# Reading a minibinder's interface with a DUF3630 protein

The target is a DUF3630 family protein from Bacteroidota, or possibly one domain of it: MKIITLHKPVNIDELYQHIHDKLNPFFHEQRNSDISFTVTNTPVGITITQPEFYEGALFTIAVQDDQLWITRNEHYVDDINSITIESILNSLFEQVSGGLGTDLVQEG

The starting design is an 88-residue minibinder: QAEAEIRRMSAAELKEENSRLFRALRRLGVSPVEVLMRLLPGFSKYYESPSDSLPEVMHRFLKGASKEQIREAAIIMHRELMRQLAAQ

The two are predicted to dock like this:
């Protein structure tokens, strides 16, 4: 689990919509691939899944005030698609921060 | 017995069984793509670039292959899964 701060309050519905709209286009551009991931806003957080090839969620993102609580599926830490998604998510979190940046609060 | 079940599966069931076996082999640290490259004639055409991920290759295979090839892939992966589990 990783916790980062955006240094401003985060609306989970806005974060969800941002990830939902941008993850797959950026992924397809970076991987030159037609595999698509499902982004779902659930009570436990925003989940990213692809059940055809991956068991469980690849990422779960919860919001608490100005912090994101990010769980990455440890079974896939070396998977290039998971690594690519993580890179895209970090970029999207920077965009949502509105120029305030993101800082690691906790890892593990 | 499990091979007999695979031989009786519909096309939709075979695709789902391929996905299950793909995930199961990966959980054990075994590349399903390397297994199929070695043992399934004609599989290599779905590996288009050295940078392709395992899901990307498998996705192309499941979209483009005949029912007969998808069935044989399931049998091959099932045998490899059983071999790996017996070695654990």
């Amino acid at each position: 689990m990783k916790i980062i701060t955006l240094h401003k309050p985060v609306n989970i519905d806005e974060l969800y919509q941002h990830i939902h709209d941008k993850l797959n286009p950026f992924f397809h551009e970076q991987r030159n691939s037609d595999i698509s991931f499902t982004v779902t806003n659930t009570p436990v957080g925003i989940t990213i899944t692809q059940p055809e090839f991956y068991e469980g969620a690849l990422f779960t993102i919860a919001v608490q005030d100005d912090q994101l609580w990010i769980t990455r599926n440890e079974h896939y830490v070396d998977d290039i698609n998971s690594i690519t998604i993580e890179s895209i998510l970090n970029s999207l979190f920077e965009q949502v921060s509105g120029g305030l940046g993101t800082d690691l609060v906790q890892e593990g | 017995q499990a091979e007999a079940e695979i031989r009786r599966m519909s096309a939709a069931e075979l695709k789902e069984e391929n996905s299950r076996l793909f995930r199961a082999l990966r959980r054990l640290g075994v590349s399903p793509v390397e297994v199929l490259m070695r043992l399934l004639p004609g599989f290599s055409k779905y590996y288009e670039s050295p940078s392709d991920s395992l899901p990307e290759v498998m996705h192309r295979f499941l979209k483009g292959a005949s029912k007969e090839q998808i069935r044989e892939a399931a049998i091959i992966m099932h045998r490899e899964l059983m071999r790996q589990l017996a070695a654990q």

The site consists mostly of target loops. One stretch, P51 to E55, displays the aromatic rings of F53 and Y54 between two glutamates. Other patches run from R31 to I35 and from H75 to N81. The binder meets them with helix 2, helix 4 and the loop leading into helix 4.

All structures and binding effects here are computed, not measured in a laboratory. Each variant is built on the best design so far and compared with it, and only improvements are carried forward.

## The aromatic loop and helix 4

Problem: Binder F22, on helix 2, rests against target F53. Is F22->H expected to keep, gain or lose binding?

Solution: It is predicted to lose a great deal, and no reliable bound arrangement emerges. Histidine is smaller and more polar, so it probably makes a poor partner for the target's hydrophobic ring.

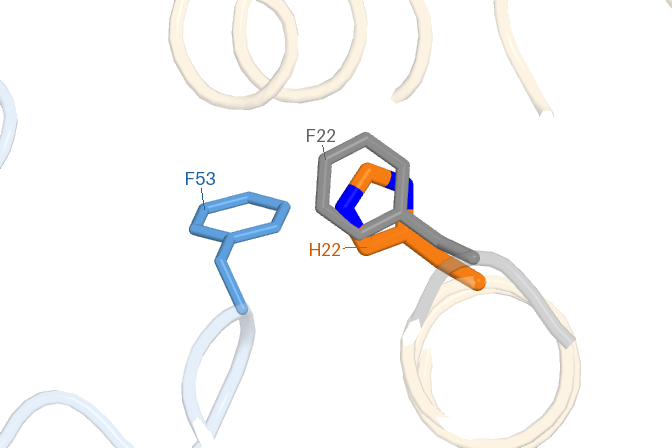
F22->H beside target F53, with the old side chain in gray, the new one in orange and the target in blue. Only one of the repeated predictions is pictured each time, with dashes for its possible hydrogen bonds; the text goes by what most predictions agree on, which may be fewer bonds.

Problem: Binder E56, on helix 4, forms a salt bridge with target R31 and touches target S33. If the binder carried E56->Y, would binding get stronger?

Solution: No, predicted binding weakens. Tyrosine still touches target S33, but seems to give up a polar interaction without supplying another.

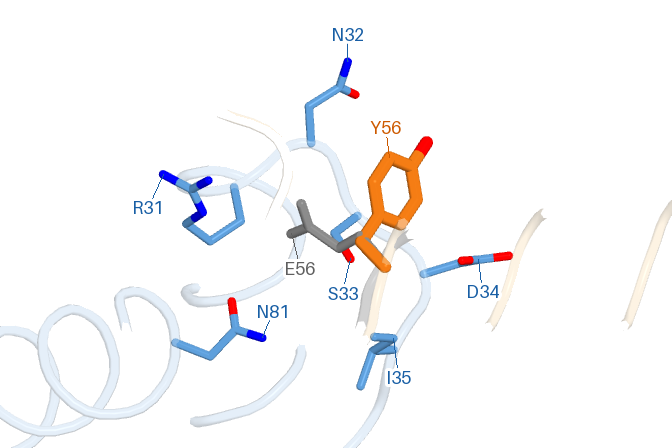
E56->Y with target R31, S33, D34 and their neighbors.

Problem: On helix 4, binder M58 lies against target F53, while binder K63 pairs with target D34. Does M58->I/K63->H bind more or less tightly than the best design so far?

Solution: Far less tightly, by prediction, with no dependable placement on the target. Branched isoleucine may fit the ring poorly, and histidine is mostly uncharged, but this variant cannot separate the two effects.

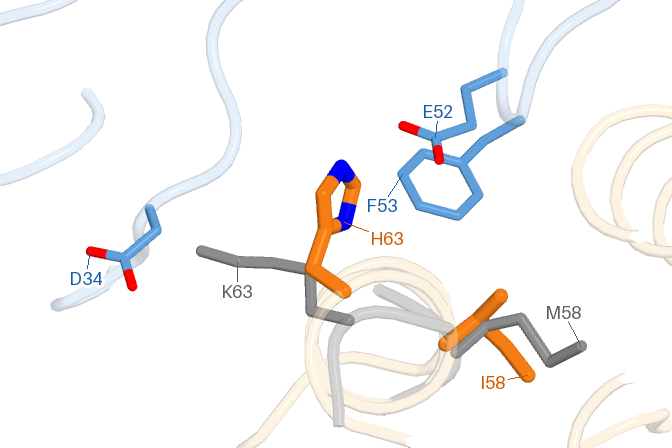
M58->I/K63->H with target D34, E52 and F53.

Problem: Binder L54, on helix 4, makes no lasting contact with the target. True or false: L54->E would cost some binding.

Solution: False; predicted binding improves, and the mutation is carried forward. Glutamate makes no lasting contact either, so the contacts do not explain the gain.

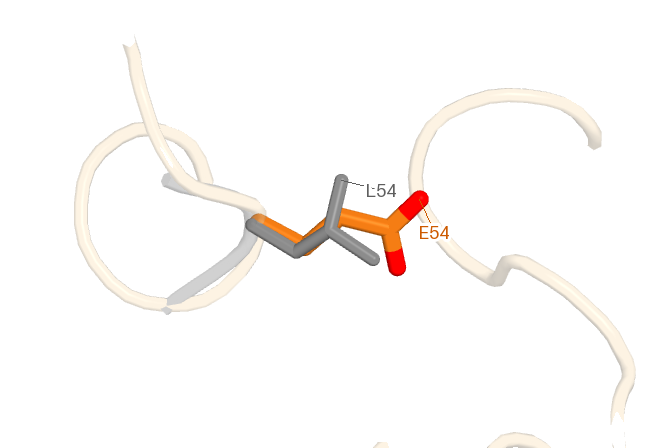
L54->E, with no target residue near enough to be drawn.

## The acidic residues around target F53

Problem: On helix 2, binder R23 hydrogen-bonds to the backbone of target P51 and E52 and lies along target E52 to E55. Binder R26 forms a salt bridge with target D79. Is R23->E/R26->W a neutral change?

Solution: No, it is predicted to be very harmful, leaving the complex uncertain. Removing two positive charges and adding a negative one probably suits this acidic surface badly.

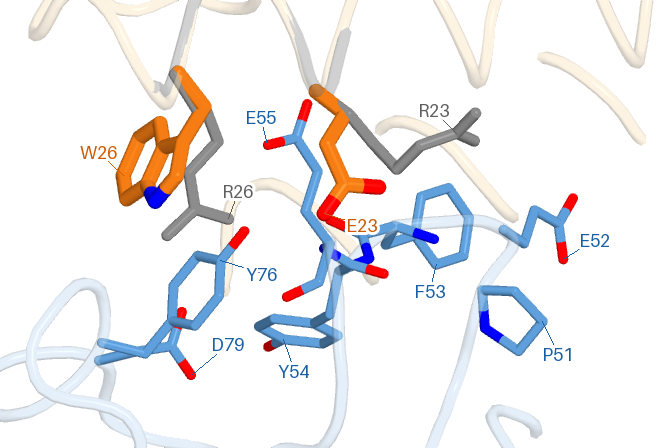
R23->E/R26->W laid onto the earlier design's pose, near target P51 to E55 and D79.

Problem: Binder R27, also on helix 2, makes a salt bridge with target E55. Should we expect R27->E to keep, gain or lose binding?

Solution: Expect it to lose binding. The new glutamate still touches target E55, but like charges now meet, a likely source of the loss. Binder R23 picks up a salt bridge to that residue, while binder H59 loses contact with target D34.

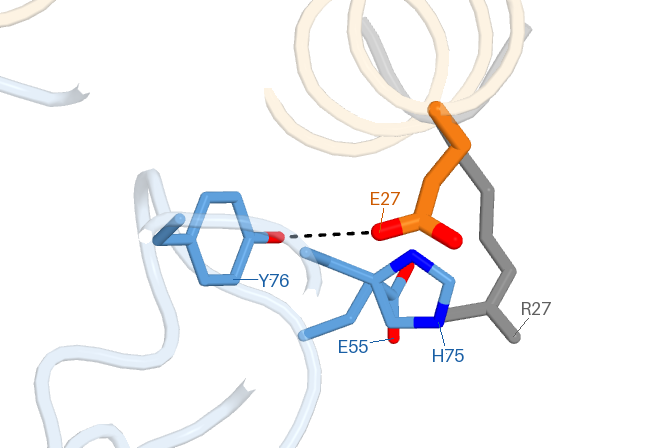
R27->E with target E55, H75 and Y76.

Problem: Binder R27 pairs with target E55, and binder M58 touches target F53. Would R27->K/M58->S strengthen binding?

Solution: No, computed binding drops sharply, without a convincing docked structure. Lysine preserves the charge, so suspicion falls on the small, polar serine beside the ring, although neither mutation is tested alone.

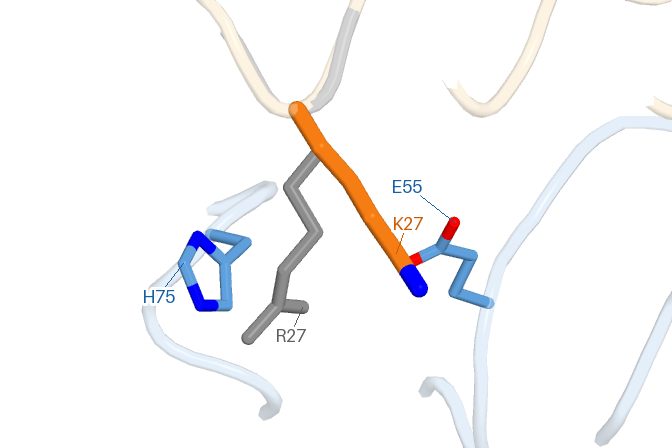
R27->K laid onto the earlier design's pose, with target E55 and H75.

Problem: Binder H59, on helix 4, nestles against target D34, I35 and F53. Does H59->V hold the target more or less tightly?

Solution: Much less tightly in the prediction, and the binder's position becomes unclear. Valine may be too short to span these residues, and its side chain cannot form hydrogen bonds.

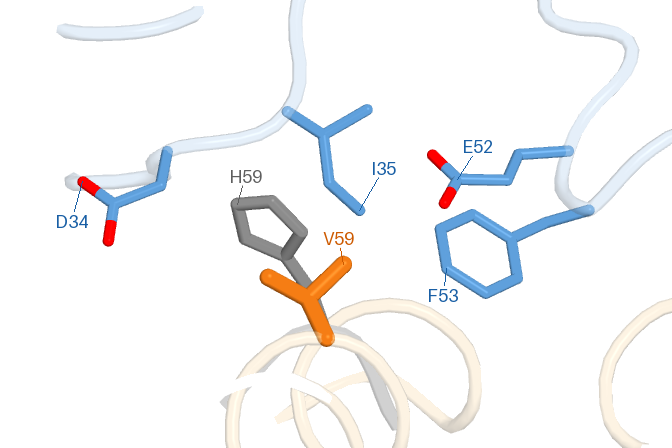
H59->V with target D34, I35, E52 and F53.

Problem: Binder R23 hydrogen-bonds to the backbone of target P51 and E52, and binder R26 pairs with target D79. True or false: R23->Y/R26->N would cost binding.

Solution: True, and the predicted loss is large. Tyrosine bonds to the backbone of target P51 and Y54, while asparagine finds no stable partner. Binder S19 gains a hydrogen bond to the backbone of target E52, and binder L62 settles against target F53. These additions apparently cannot make up for two lost positive charges.

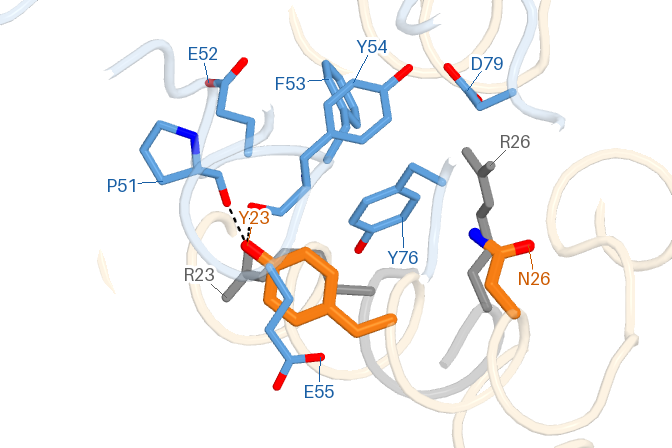
R23->Y/R26->N with target P51 to E55, Y76 and D79.

## The binder loop facing target N81

Problem: Binder S53, in the loop before helix 4, hydrogen-bonds to target N81. Is S53->L neutral for binding?

Solution: No, it is strongly detrimental in the model, which yields no trustworthy complex. Leucine lacks the hydroxyl and may also crowd this spot.

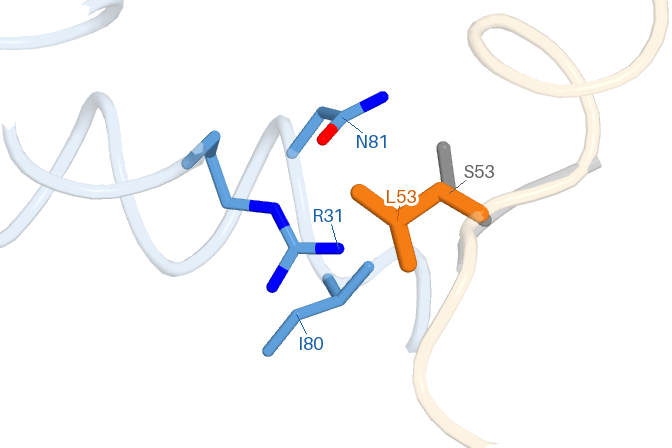
S53->L laid onto the earlier design's pose, with target R31, I80 and N81.

Problem: Binder S53 still has its hydrogen bond to target N81. Is S53->D likely to keep, gain or lose binding?

Solution: It is predicted to lose heavily, again with no settled arrangement. Polarity alone seems insufficient; serine's small size or its ability to donate a hydrogen bond may be what matters.

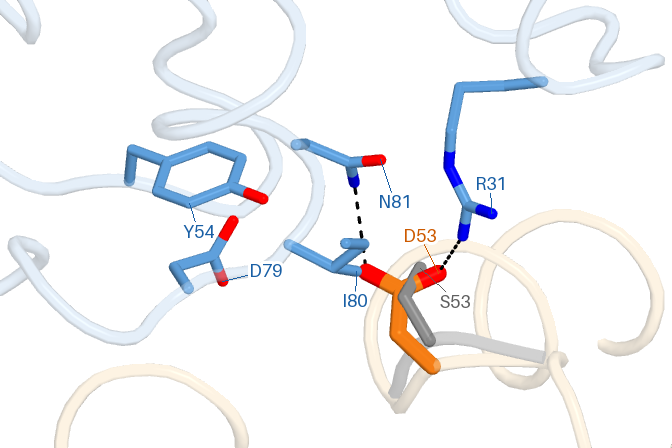
S53->D with target R31, Y54, D79, I80 and N81.

## The target loops carrying D34 and E52

Problem: Binder R23 bonds to the backbone of target P51 and E52, while binder E56 pairs with target R31 and touches target S33. If the binder carried R23->K/E56->Q, would binding get stronger?

Solution: Yes, predicted binding strengthens, and both mutations are carried forward. Lysine keeps the positive charge and the bond to target P51. Glutamine trades the salt bridge for hydrogen bonds to target S33 and D34, including the latter's backbone. Binder S19 also gains a bond to the backbone of target E52. This polar network plausibly explains the gain, but the credit belongs to the pair.

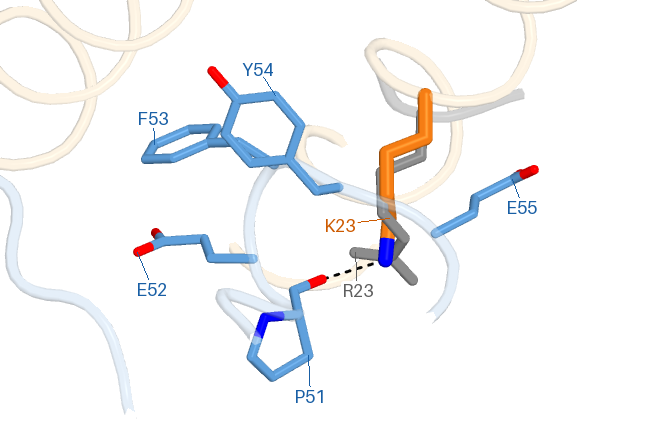
R23->K with target P51 to E55.

Problem: Binder K63 forms a salt bridge with target D34. Does K63->H alone bind more or less tightly than the best design so far?

Solution: Far less tightly, as modelled, with no clear docking position. Histidine probably lacks the reach and charge to hold the aspartate. This mutation might therefore have been enough to sink M58->I/K63->H.

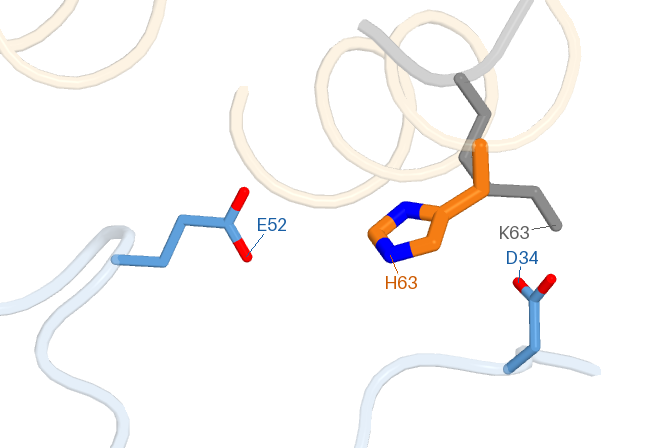
K63->H with target D34 and E52.

Problem: On helix 2, binder S19 and K23 hydrogen-bond to the backbone of target E52 and P51, respectively. True or false: S19->K/K23->M would cost binding.

Solution: True, predicted binding falls steeply. The new lysine forms a salt bridge with target E52, and methionine still lies along the loop. However, both backbone bonds disappear, as does the bridge from binder K63 to target D34, and those losses probably outweigh the new charge pair.

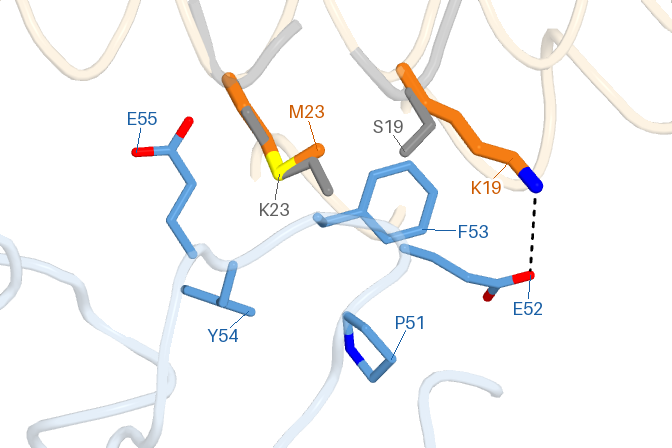
S19->K/K23->M with target P51 to E55.

## Target F53, Y54 and their surroundings

Problem: Binder K23 bonds to the backbone of target P51, and binder M58 leans on target F53. Is K23->R/M58->F a neutral change?

Solution: No, the computed penalty is large. Arginine regains its bond to the backbone of target E52 and phenylalanine touches target F53, but binder Q56 loses its bond to the backbone of target D34. Arginine served in earlier designs, so the rigid ring may be shifting helix 4, though the reversal could contribute.

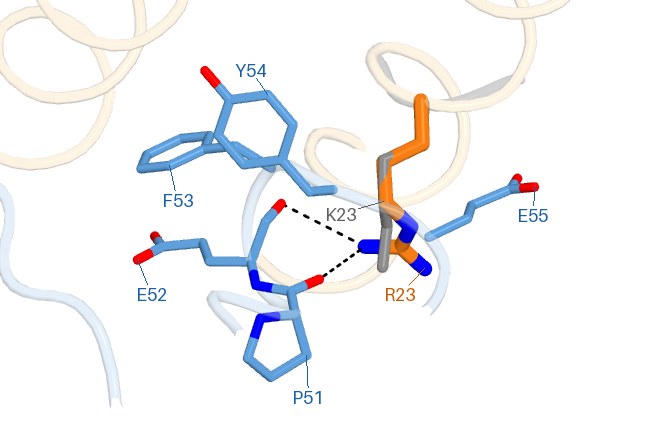
K23->R with target P51 to E55.

Problem: Binder L62, on helix 4, only grazes target E52 and F53. Is L62->V expected to keep, gain or lose binding?

Solution: It is expected to lose a lot, and the binder can no longer be placed reliably. Such faint contacts do not explain this. Valine, shorter and less suited to helices, may disturb the binder's own structure.

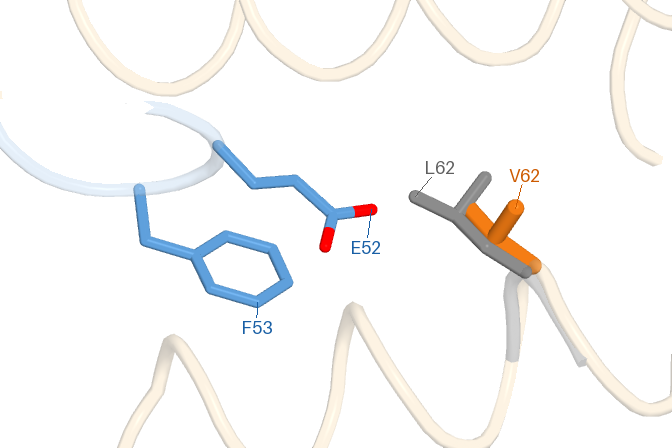
L62->V laid onto the earlier design's pose, with target E52 and F53.

Problem: Binder S53 bonds to target N81, and binder P55, early in helix 4, sits against target F53 and Y54. Would S53->E/P55->K make binding stronger?

Solution: No, it is predicted to become much weaker, with no well-defined complex. Two long, charged side chains probably fit badly where compact ones sat.

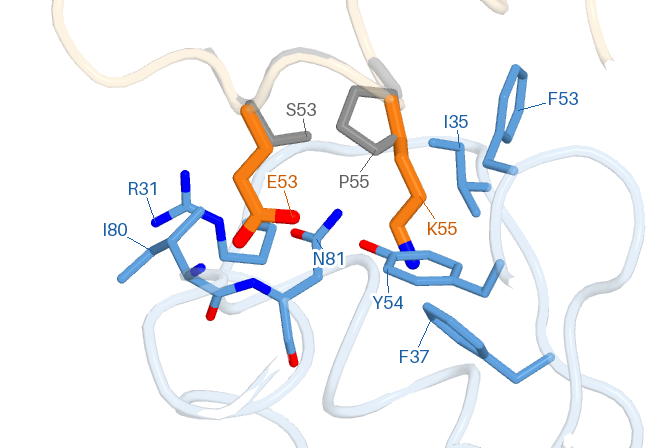
S53->E/P55->K laid onto the earlier design's pose, with target residues including R31, F53, Y54 and N81.

Problem: Binder R27 pairs with target E55 and touches target H75, while binder K63 pairs with target D34. Does R27->S/K63->Y bind more or less tightly?

Solution: Much less tightly, by prediction, and the bound structure is doubtful. Neither replacement can form a salt bridge, a likely cause given the earlier single mutations at both positions.

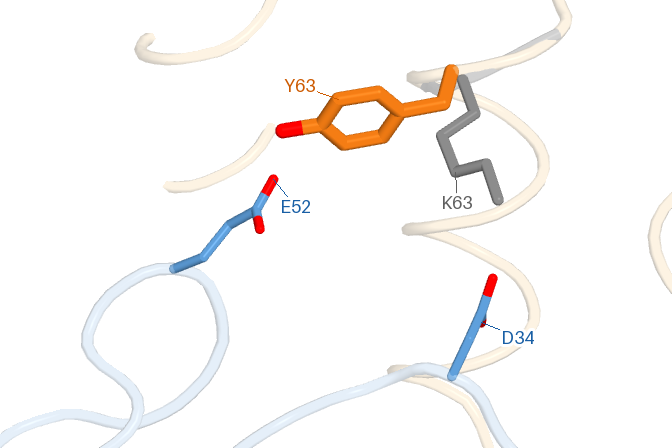
K63->Y laid onto the earlier design's pose, with target D34 and E52.

Problem: Binder K23 bonds to the backbone of target P51, and binder P55 touches target F53 and Y54. True or false: K23->R/P55->A would cost binding.

Solution: True, with a large predicted loss. Arginine bonds to the backbone of target P51 and E52, but alanine reaches only target F53. Binder S19 and Q56 also lose their bonds to the target backbone. Proline's shape and rigidity may help align the interface, although its effect is not isolated.

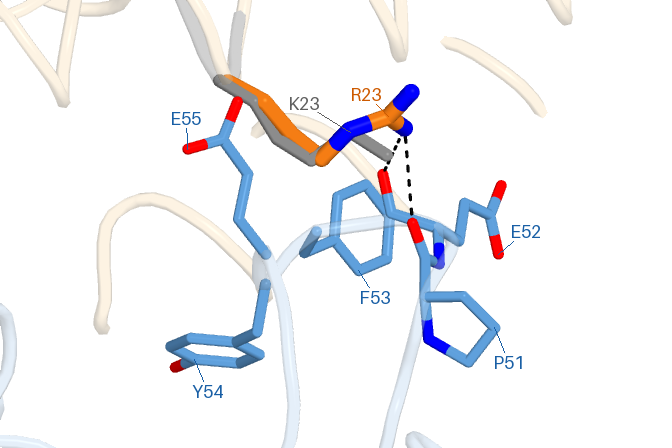
K23->R beside target P51, E52, F53, Y54 and E55.

## What this target wants

The best design overall carries R23->K/L54->E/E56->Q. It is predicted to bind far better than the start, and its interface is modelled with confidence.

Its sequence is: QAEAEIRRMSAAELKEENSRLFKALRRLGVSPVEVLMRLLPGFSKYYESPSDSEPQVMHRFLKGASKEQIREAAIIMHRELMRQLAAQ

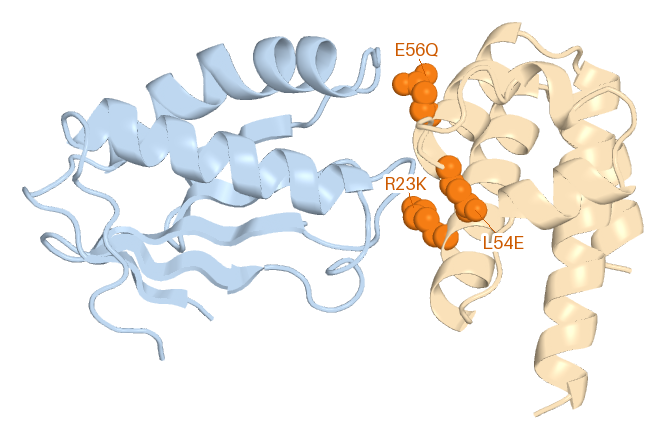
The final complex, with the target in pale blue, the binder in pale orange and side chains that differ from the start as orange spheres.

The predictions favor a snug pocket around target F53, built from binder F22, P55, M58 and H59: an aromatic ring, a compact proline, a flexible hydrophobic chain and a histidine that also hydrogen-bonds to target D34. They prefer leucine to valine at nearby binder position 62, despite its faint contact.

Around that pocket, they favor positive charge, with binder R26, R27 and K63 facing target D79, E55 and D34, respectively. They also favor hydrogen bonds from binder S19 and K23 to the backbone of the aromatic loop, from binder Q56 to target S33 and D34, and from the small binder S53 to target N81. Glutamate is preferred to leucine at binder position 54, for reasons the contacts leave open. The evidence for binder positions 19, 23, 26, 55 and 58, and for glutamine at 56, comes only from paired mutations.

The predictions argue against reshaping the pocket, enlarging binder S53, removing or reversing the positive charges that face the target's acids, and giving up hydrogen bonds to the target backbone for contact alone.